# Fitting a minibinder helix to a cellulose synthase surface

This site mixes greasy side chains with acidic ones and with loops whose backbone is exposed. A helix lying across it has to cover the nonpolar patches without leaving polar groups stranded, using side chains that project at fixed intervals. The target is a cellulose synthase from Sphaerotilaceae, possibly a single domain of it, and the binder is a 63-residue minibinder. All structures and binding outcomes here are computed, and none has been checked by experiment.

Target sequence: MKRPTSDHDYHQQHQCSRQWRPFLLCLGQELAERLGPDGARALMRRLGGAMSRERPLPALELLPDLEAAMNTLWSDMDWGWVELQDTGDALRIVHHCAPLDAAFGVSARAWSGALLEGAYEQWLKAAGAGERLRVRQMPGSSNSPDTTLVFVLTS

Starting binder: GSREMQIFLGIPRVRSRIHTARQQLAETRAAGPSAANRVRVAELLREIAEGQEELAELKRMAQ

The two are predicted to dock like this:
Amino acid sequence: MKRPTSDHDYHQQHQCSRQWRPFLLCLGQELAERLGPDGARALMRRLGGAMSRERPLPALELLPDLEAAMNTLWSDMDWGWVELQDTGDALRIVHHCAPLDAAFGVSARAWSGALLEGAYEQWLKAAGAGERLRVRQMPGSSNSPDTTLVFVLTS
Amino acid sequence: GSREMQIFLGIPRVRSRIHTARQQLAETRAAGPSAANRVRVAELLREIAEGQEELAELKRMAQ
């Protein structure tokens, strides 16, 4: 049994199950080839929305409680954790340690983050966000050397 | 869209403001009676009431 030699090694080994990783990598490549990046992004948004519809949040009153409820669900899935930040004009959503690179490969960064766009958009819409508000990944966050992704809820 | 965002973020902001004021009210009452504490309690009760009114208005605007 291999033991991780550092926190970084441990994190790498637990981001995606070895049972599923080769399948998901190939699936991601097929999605990009068959649909192009825009089509893959649209599919990911729908899938993220569906995942959040299947795991709804309770009715919550405070932003830290919403964040904690999201983190209970992410922890149950081993999908990292989120930080919600009210910037005055927008809500920033910082997702740490997402398993997307481990599952779909770093080449899929152009479209794989859309899964979290859809997931957060569904949860926030259910929490009262208007229909004109969208969750979008911030430019440049897909170039991060770690697995942190940044999104904003805005119009 | 900016209006929708201000309503959506406004609700939890006002709720947080009410929550903080209620915590401070409990702390002020626990510190014991004094003229300064009585003034502070009155101030905090006004802040809570104003926050509750603002929250009701934001909820009306959201529907």

The binder engages through its first helix. Its E4, M5, F8 and L9 meet a largely nonpolar patch that includes target A90, L91, L124, L133 and L153. Further along, its R13 pairs with target D86, while its R15 and H19 rest against target E61 and L62. Each mutant is made from the running best and compared with it.

## 1. F8->M + R15->N

F8->M + R15->N confers diminished predicted binding. In the starting design, binder F8 lies against target L124, G128, A129 and L153, and binder R15 against E61. The mutant cannot be placed with confidence, so it offers no new contacts to read. Methionine gives up a rigid ring and asparagine gives up reach, and either loss could be responsible. The starting design stays the running best.

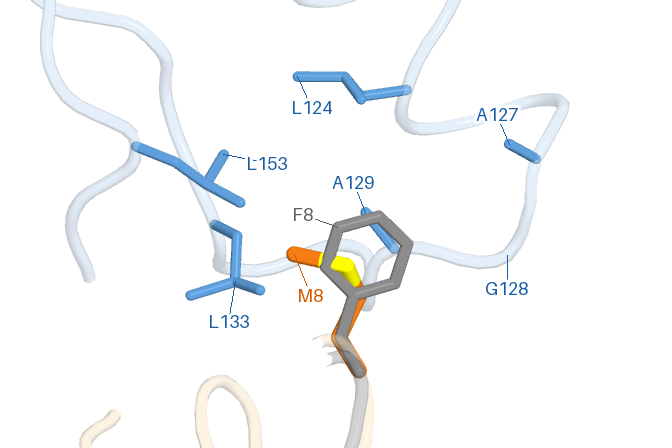
F8->M beside target L124, G128, A129 and L153, with the old side chain gray, the new one orange and the target's residues blue. Here and below, any dashes link polar atoms that lie close in one sampled model; the text goes by what most predictions agree on, which may be fewer bonds.

## 2. R15->H

R15->H is predicted to be favorable for binding. Histidine touches target E61, as arginine did, and elsewhere binder R13 loses its packing against G88. The contacts alone do not explain the gain. Arginine was making no salt bridge here, so perhaps a compact ring covers the same surface with less flexibility to surrender. H15 is carried forward.

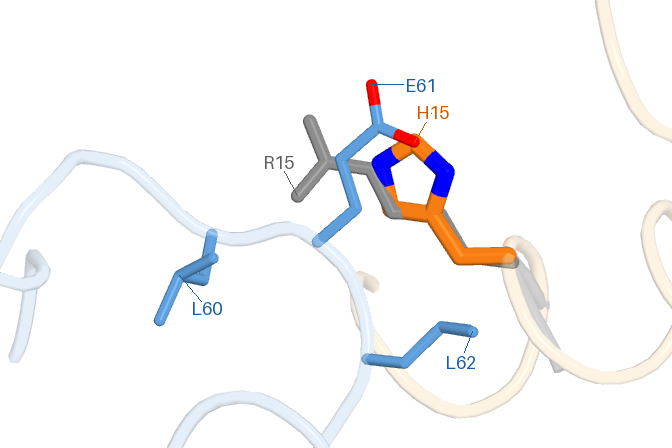
R15->H beside target L60, E61 and L62.

## 3. H15->Q

With H15->Q, the binder is likely looser than the running best. Glutamine keeps the contact with target E61 and even adds a hydrogen bond to it. On an exposed loop, though, such a bond competes with water and may not repay the loss of a flat ring. H15 stays.

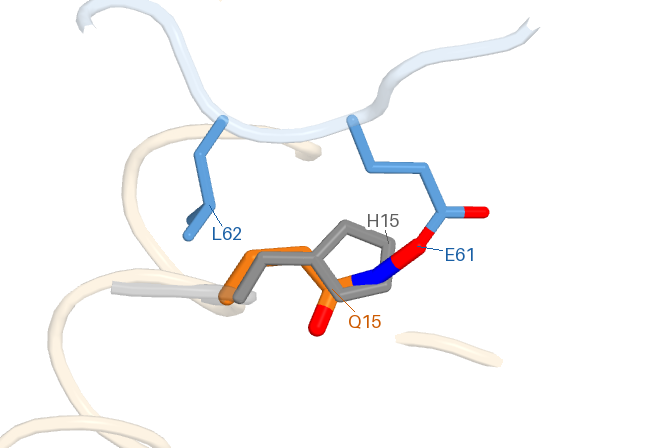
H15->Q beside target E61 and L62.

## 4. M5->I + H15->Y

When M5->I + H15->Y is applied, the predicted hold on the target strengthens. Binder I5 keeps methionine's contacts with target L133 and L153 and exchanges A90 for D89. Y15 stays against E61, and binder F8 and I11 both pick up target L60.

Isoleucine is a stiffer hydrophobe than methionine and tyrosine a broader ring than histidine, so either could help the helix settle. Neither is tested alone, and both pass into the new running best.

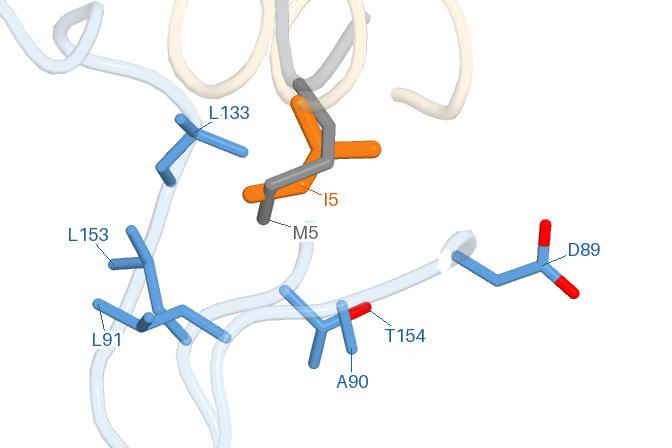
M5->I beside target D89, A90, L133 and L153.

## 5. L9->Y

For the L9->Y mutant, binding probably deteriorates sharply. Binder L9 nestles against target D86, A90 and L91, where two strands lead into and out of a short loop. With tyrosine, no reliable binding arrangement emerges. A long, rigid ring may simply not fit there, and the leucine is kept.

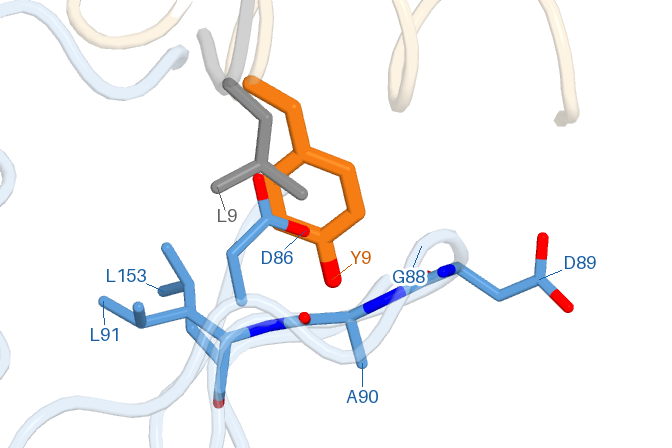
L9->Y laid onto the earlier design's pose, near target D86, A90 and L91.

## 6. L9->I

L9->I has a strongly unfavorable predicted effect. The leucine's contacts with target D86, A90 and L91 give way to an uncertain placement of the binder. Isoleucine has the same volume and is just as greasy, but it branches next to the backbone. I infer that this spot selects for shape and suits leucine's more distant fork.

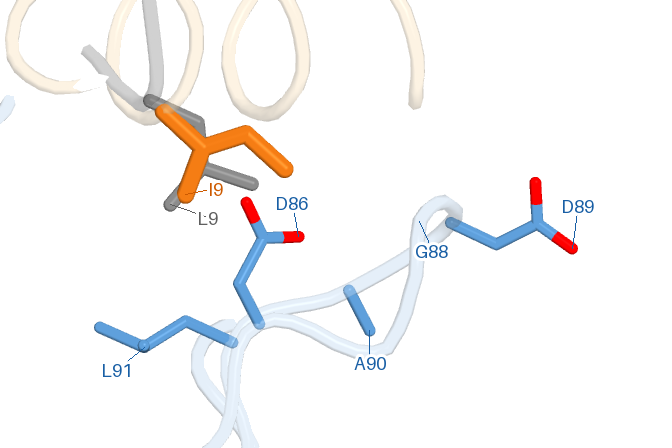
L9->I near target D86, A90 and L91.

## 7. L9->D + R13->Q

Judged against the running best, L9->D + R13->Q confers greatly diminished binding in the model, which finds no convincing complex. Aspartate would put a negative charge beside target D86 and the nonpolar A90 and L91. Binder R13 normally forms a salt bridge with D86 and a hydrogen bond to the G88 backbone, and glutamine cannot supply that charge. Since other changes to L9 are damaging alone, this mutant says little about R13 itself.

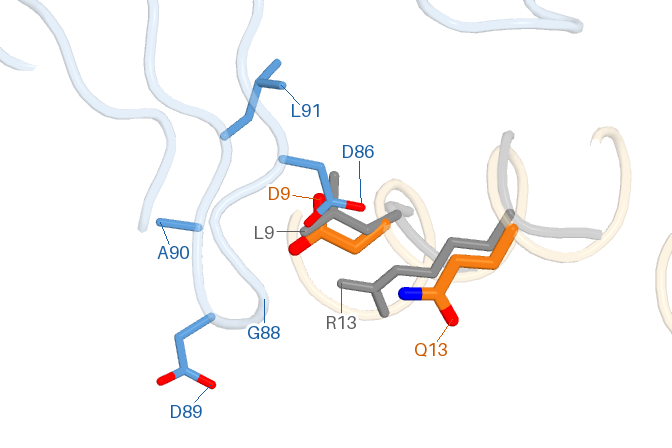
L9->D + R13->Q laid onto the earlier design's pose, near target D86, G88, A90 and L91.

## 8. I5->H + Y15->F

I5->H + Y15->F is expected to be very unfavorable for binding, and the docking becomes uncertain. Histidine would bring polar nitrogens to where binder I5 meets target L133 and L153. Phenylalanine keeps the ring beside E61 but lacks the hydroxyl. I suspect the histidine more, though the two effects cannot be separated, and neither mutation is kept.

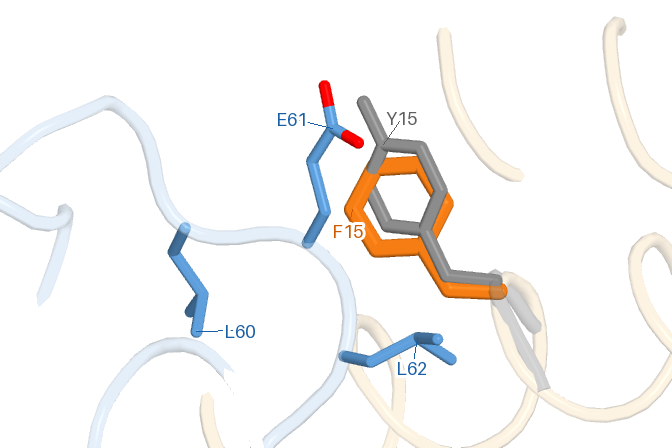
Y15->F laid onto the earlier design's pose, near target L60, E61 and L62.

## 9. E4->P + F8->Y

E4->P + F8->Y likely gives a far looser binder, with no well-defined position on the target. In the running best, binder E4 lies along target R132 and L133, while F8 is surrounded by L60, L124, A127, G128, A129 and L153. Tyrosine would push a hydroxyl into that largely nonpolar hollow. Proline would remove the glutamate's reach and restrict the backbone near the start of the helix. Either could account for the drop.

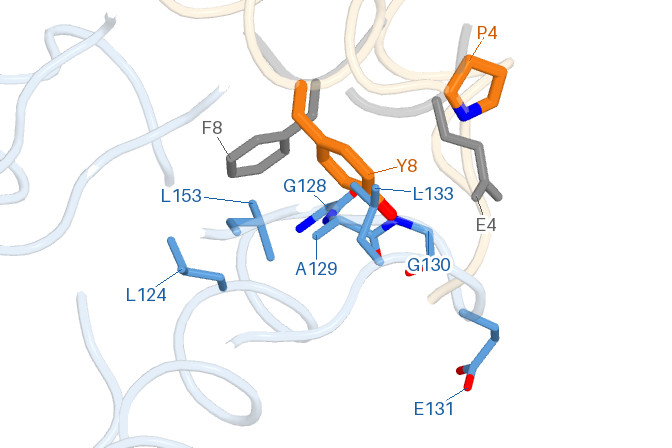
E4->P + F8->Y laid onto the earlier design's pose, near target L124, G128, A129, L133 and L153.

## 10. L9->S

When L9->S is applied, predicted binding weakens greatly. Serine is too short and polar to replace leucine against target A90 and L91, and the binder's placement is again unresolved. A larger residue, an isomer and a smaller residue have each fared badly alone at this position, which suggests a close steric match to leucine.

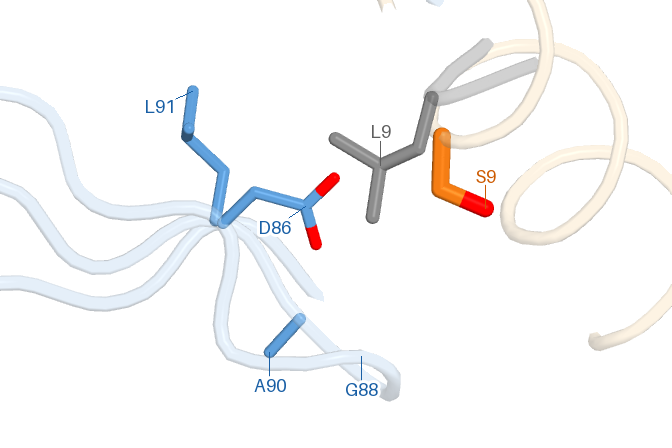
L9->S laid onto the earlier design's pose, near target D86, A90 and L91.

## 11. I5->V + R13->M

For the I5->V + R13->M mutant, binding probably falls a long way, and no trustworthy interface is modelled. Valine shortens the side chain that reaches target L133 and L153. Methionine retains much of arginine's length but cannot reproduce its salt bridge to D86 or its hydrogen bond to G88. Both losses are plausible causes, and the running best keeps I5 and R13.

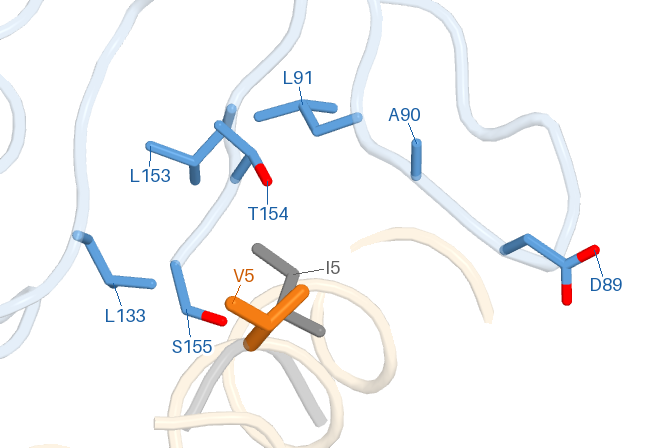
I5->V near target D89, L133 and L153.

## 12. E4->F + F8->E

E4->F + F8->E has a severely unfavorable computed effect. The composition is unchanged, but ring and carboxylate have traded places, and the binder no longer docks convincingly. In the earlier arrangement, glutamate would face target L124 and L153, where burying a charge should be costly, and phenylalanine would sit by the more polar R132. Which change matters more is unresolved.

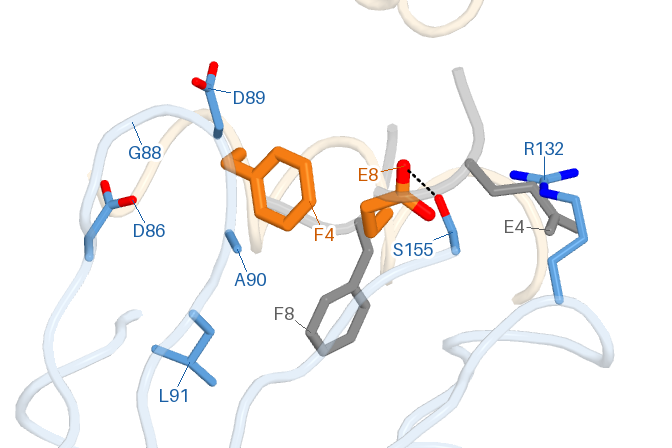
E4->F + F8->E, with target D86, A90, L91 and R132 among the residues drawn.

## 13. Y15->K

Y15->K confers much weaker predicted binding than the running best. Lysine still touches target E61 and now forms a salt bridge with it. Meanwhile binder F8 loses L60 and A127, and binder I5 loses D89.

As with glutamine, a flexible side chain gains a polar bond to E61 yet does worse than the ring it replaces. The ring may help seat the helix in a way that an exposed ion pair does not. Y15 stays.

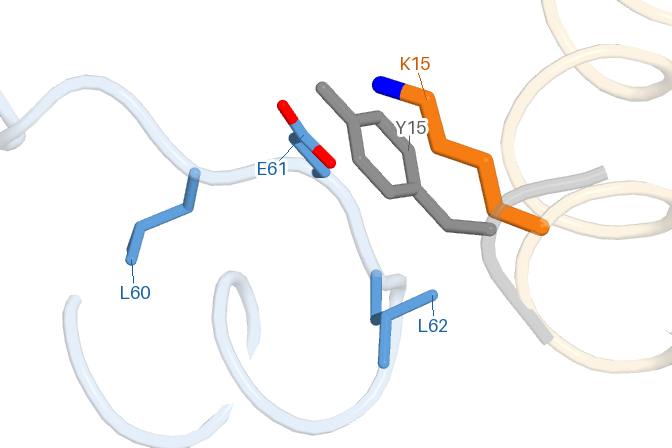
Y15->K beside target L60, E61 and L62.

## 14. F8->L

F8->L is predicted to be highly unfavorable for binding, and the binder's position becomes doubtful. This mutant isolates position 8 while keeping it hydrophobic. Leucine presumably cannot span the hollow from target L124 and L153 to the G128 and A129 loop as a broad, flat ring does. The phenylalanine is retained.

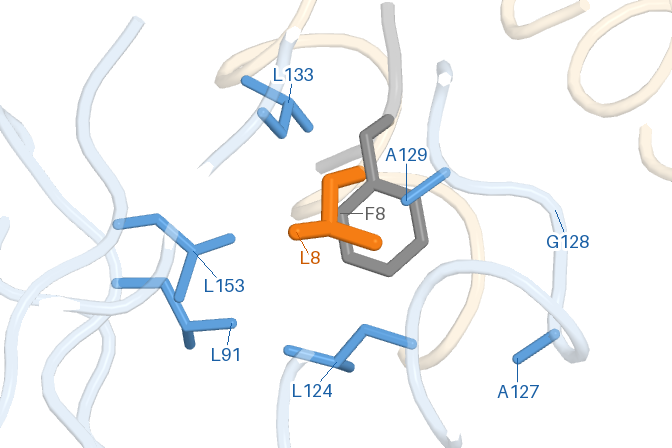
F8->L near target L124, A127, G128, A129 and L153.

## 15. P12->Y

With P12->Y, the binder is likely tighter than the running best. Binder P12 touches target L60 and L63, whereas tyrosine extends along E61, L62 and L63, where a loop runs into a helix. Binder F8 and I11 let go of L60, and I5 of D89, so those contacts appear dispensable.

The larger ring probably covers this stretch better. Removing proline also restores a backbone NH, which may steady the binder's helix. Y12 is carried forward.

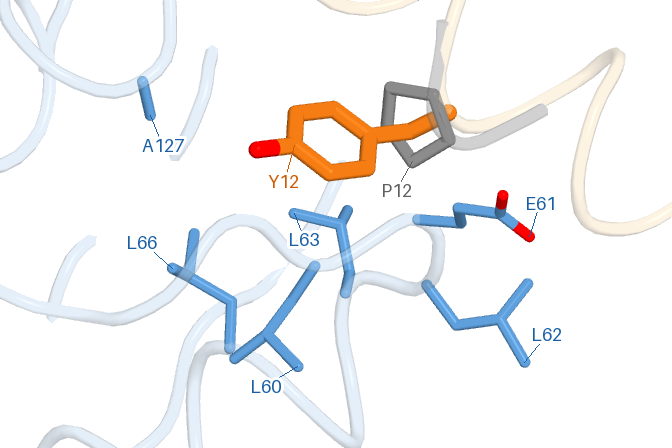
P12->Y beside target L60, E61, L62 and L63.

## 16. V41->T

When V41->T is applied, predicted binding persists essentially unchanged. Position 41 is on the binder's second helix, and neither valine nor the similarly shaped threonine makes a lasting contact with the target. The backbone of binder G1 gains a hydrogen bond to target S155 and binder E4 loses G130, with no evident net effect. The running best stands.

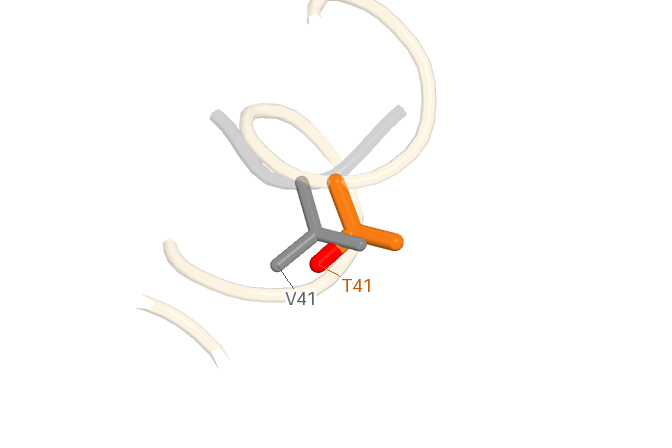
V41->T, with no target residue close enough to be drawn.

## 17. R22->K

For the R22->K mutant, binding probably stays about the same. Position 22 lies on the binder's first helix beyond the contacting stretch, and neither side chain consistently reaches the target. The positive charge is conserved, and binder E4 again slips off target G130 without apparent cost. The mutation is not adopted.

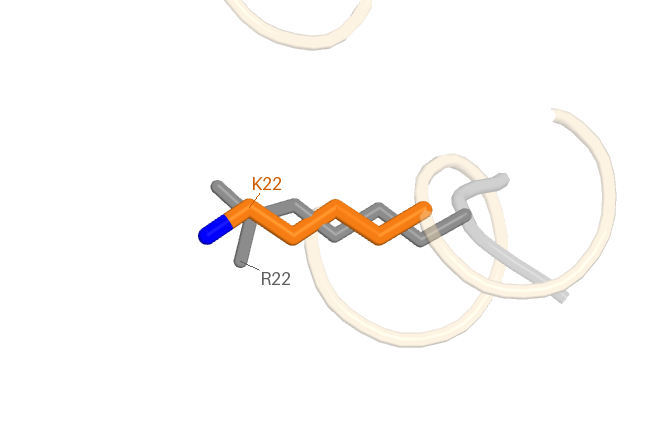
R22->K, with no target residue near enough to show.

## The best design and what the target wants

The best design is mutant 15, which differs from the start by M5->I + P12->Y + R15->Y. Its interface is modelled with confidence, and it is predicted to bind far better than the starting design.

Final binder: GSREIQIFLGIYRVYSRIHTARQQLAETRAAGPSAANRVRVAELLREIAEGQEELAELKRMAQ

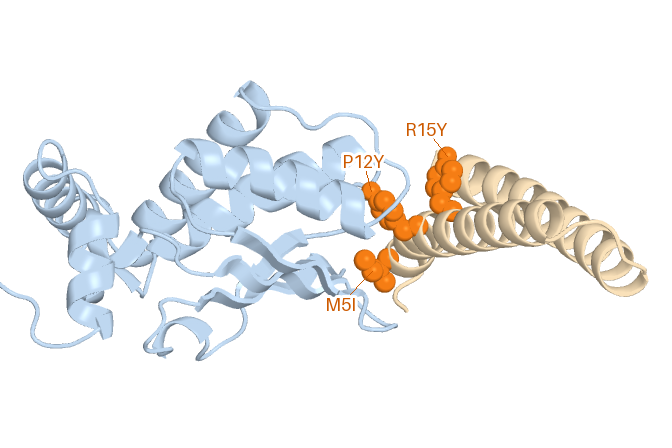
The whole final complex, with the target pale blue, the binder pale orange and the side chains that differ from the start as orange spheres.

The predictions favor a closely fitted nonpolar core on one face of the binder's first helix. They want phenylalanine at position 8, against target L124, L153 and the A127 to A129 stretch, and leucine at position 9, against D86, A90 and L91. Isoleucine at position 5 meets L133 and L153, although its individual benefit is untested.

Along target E61 to L63, the predictions favor rings, with tyrosines at binder positions 12 and 15 and H19 resting on L62. Polar contacts flank the core: binder R13 pairs with target D86, R13 and Q6 hydrogen-bond to the G88 backbone, and E4 to the R132 backbone. These seem worth preserving, though none was changed on its own.

The predictions argue against altering the shape of F8 or L9, even with another hydrophobe, and against exchanging the ring at position 15 for a flexible partner for E61. Proline at position 12 also does less well than tyrosine. Conservative changes at positions 22 and 41, away from the interface, are expected to make little difference.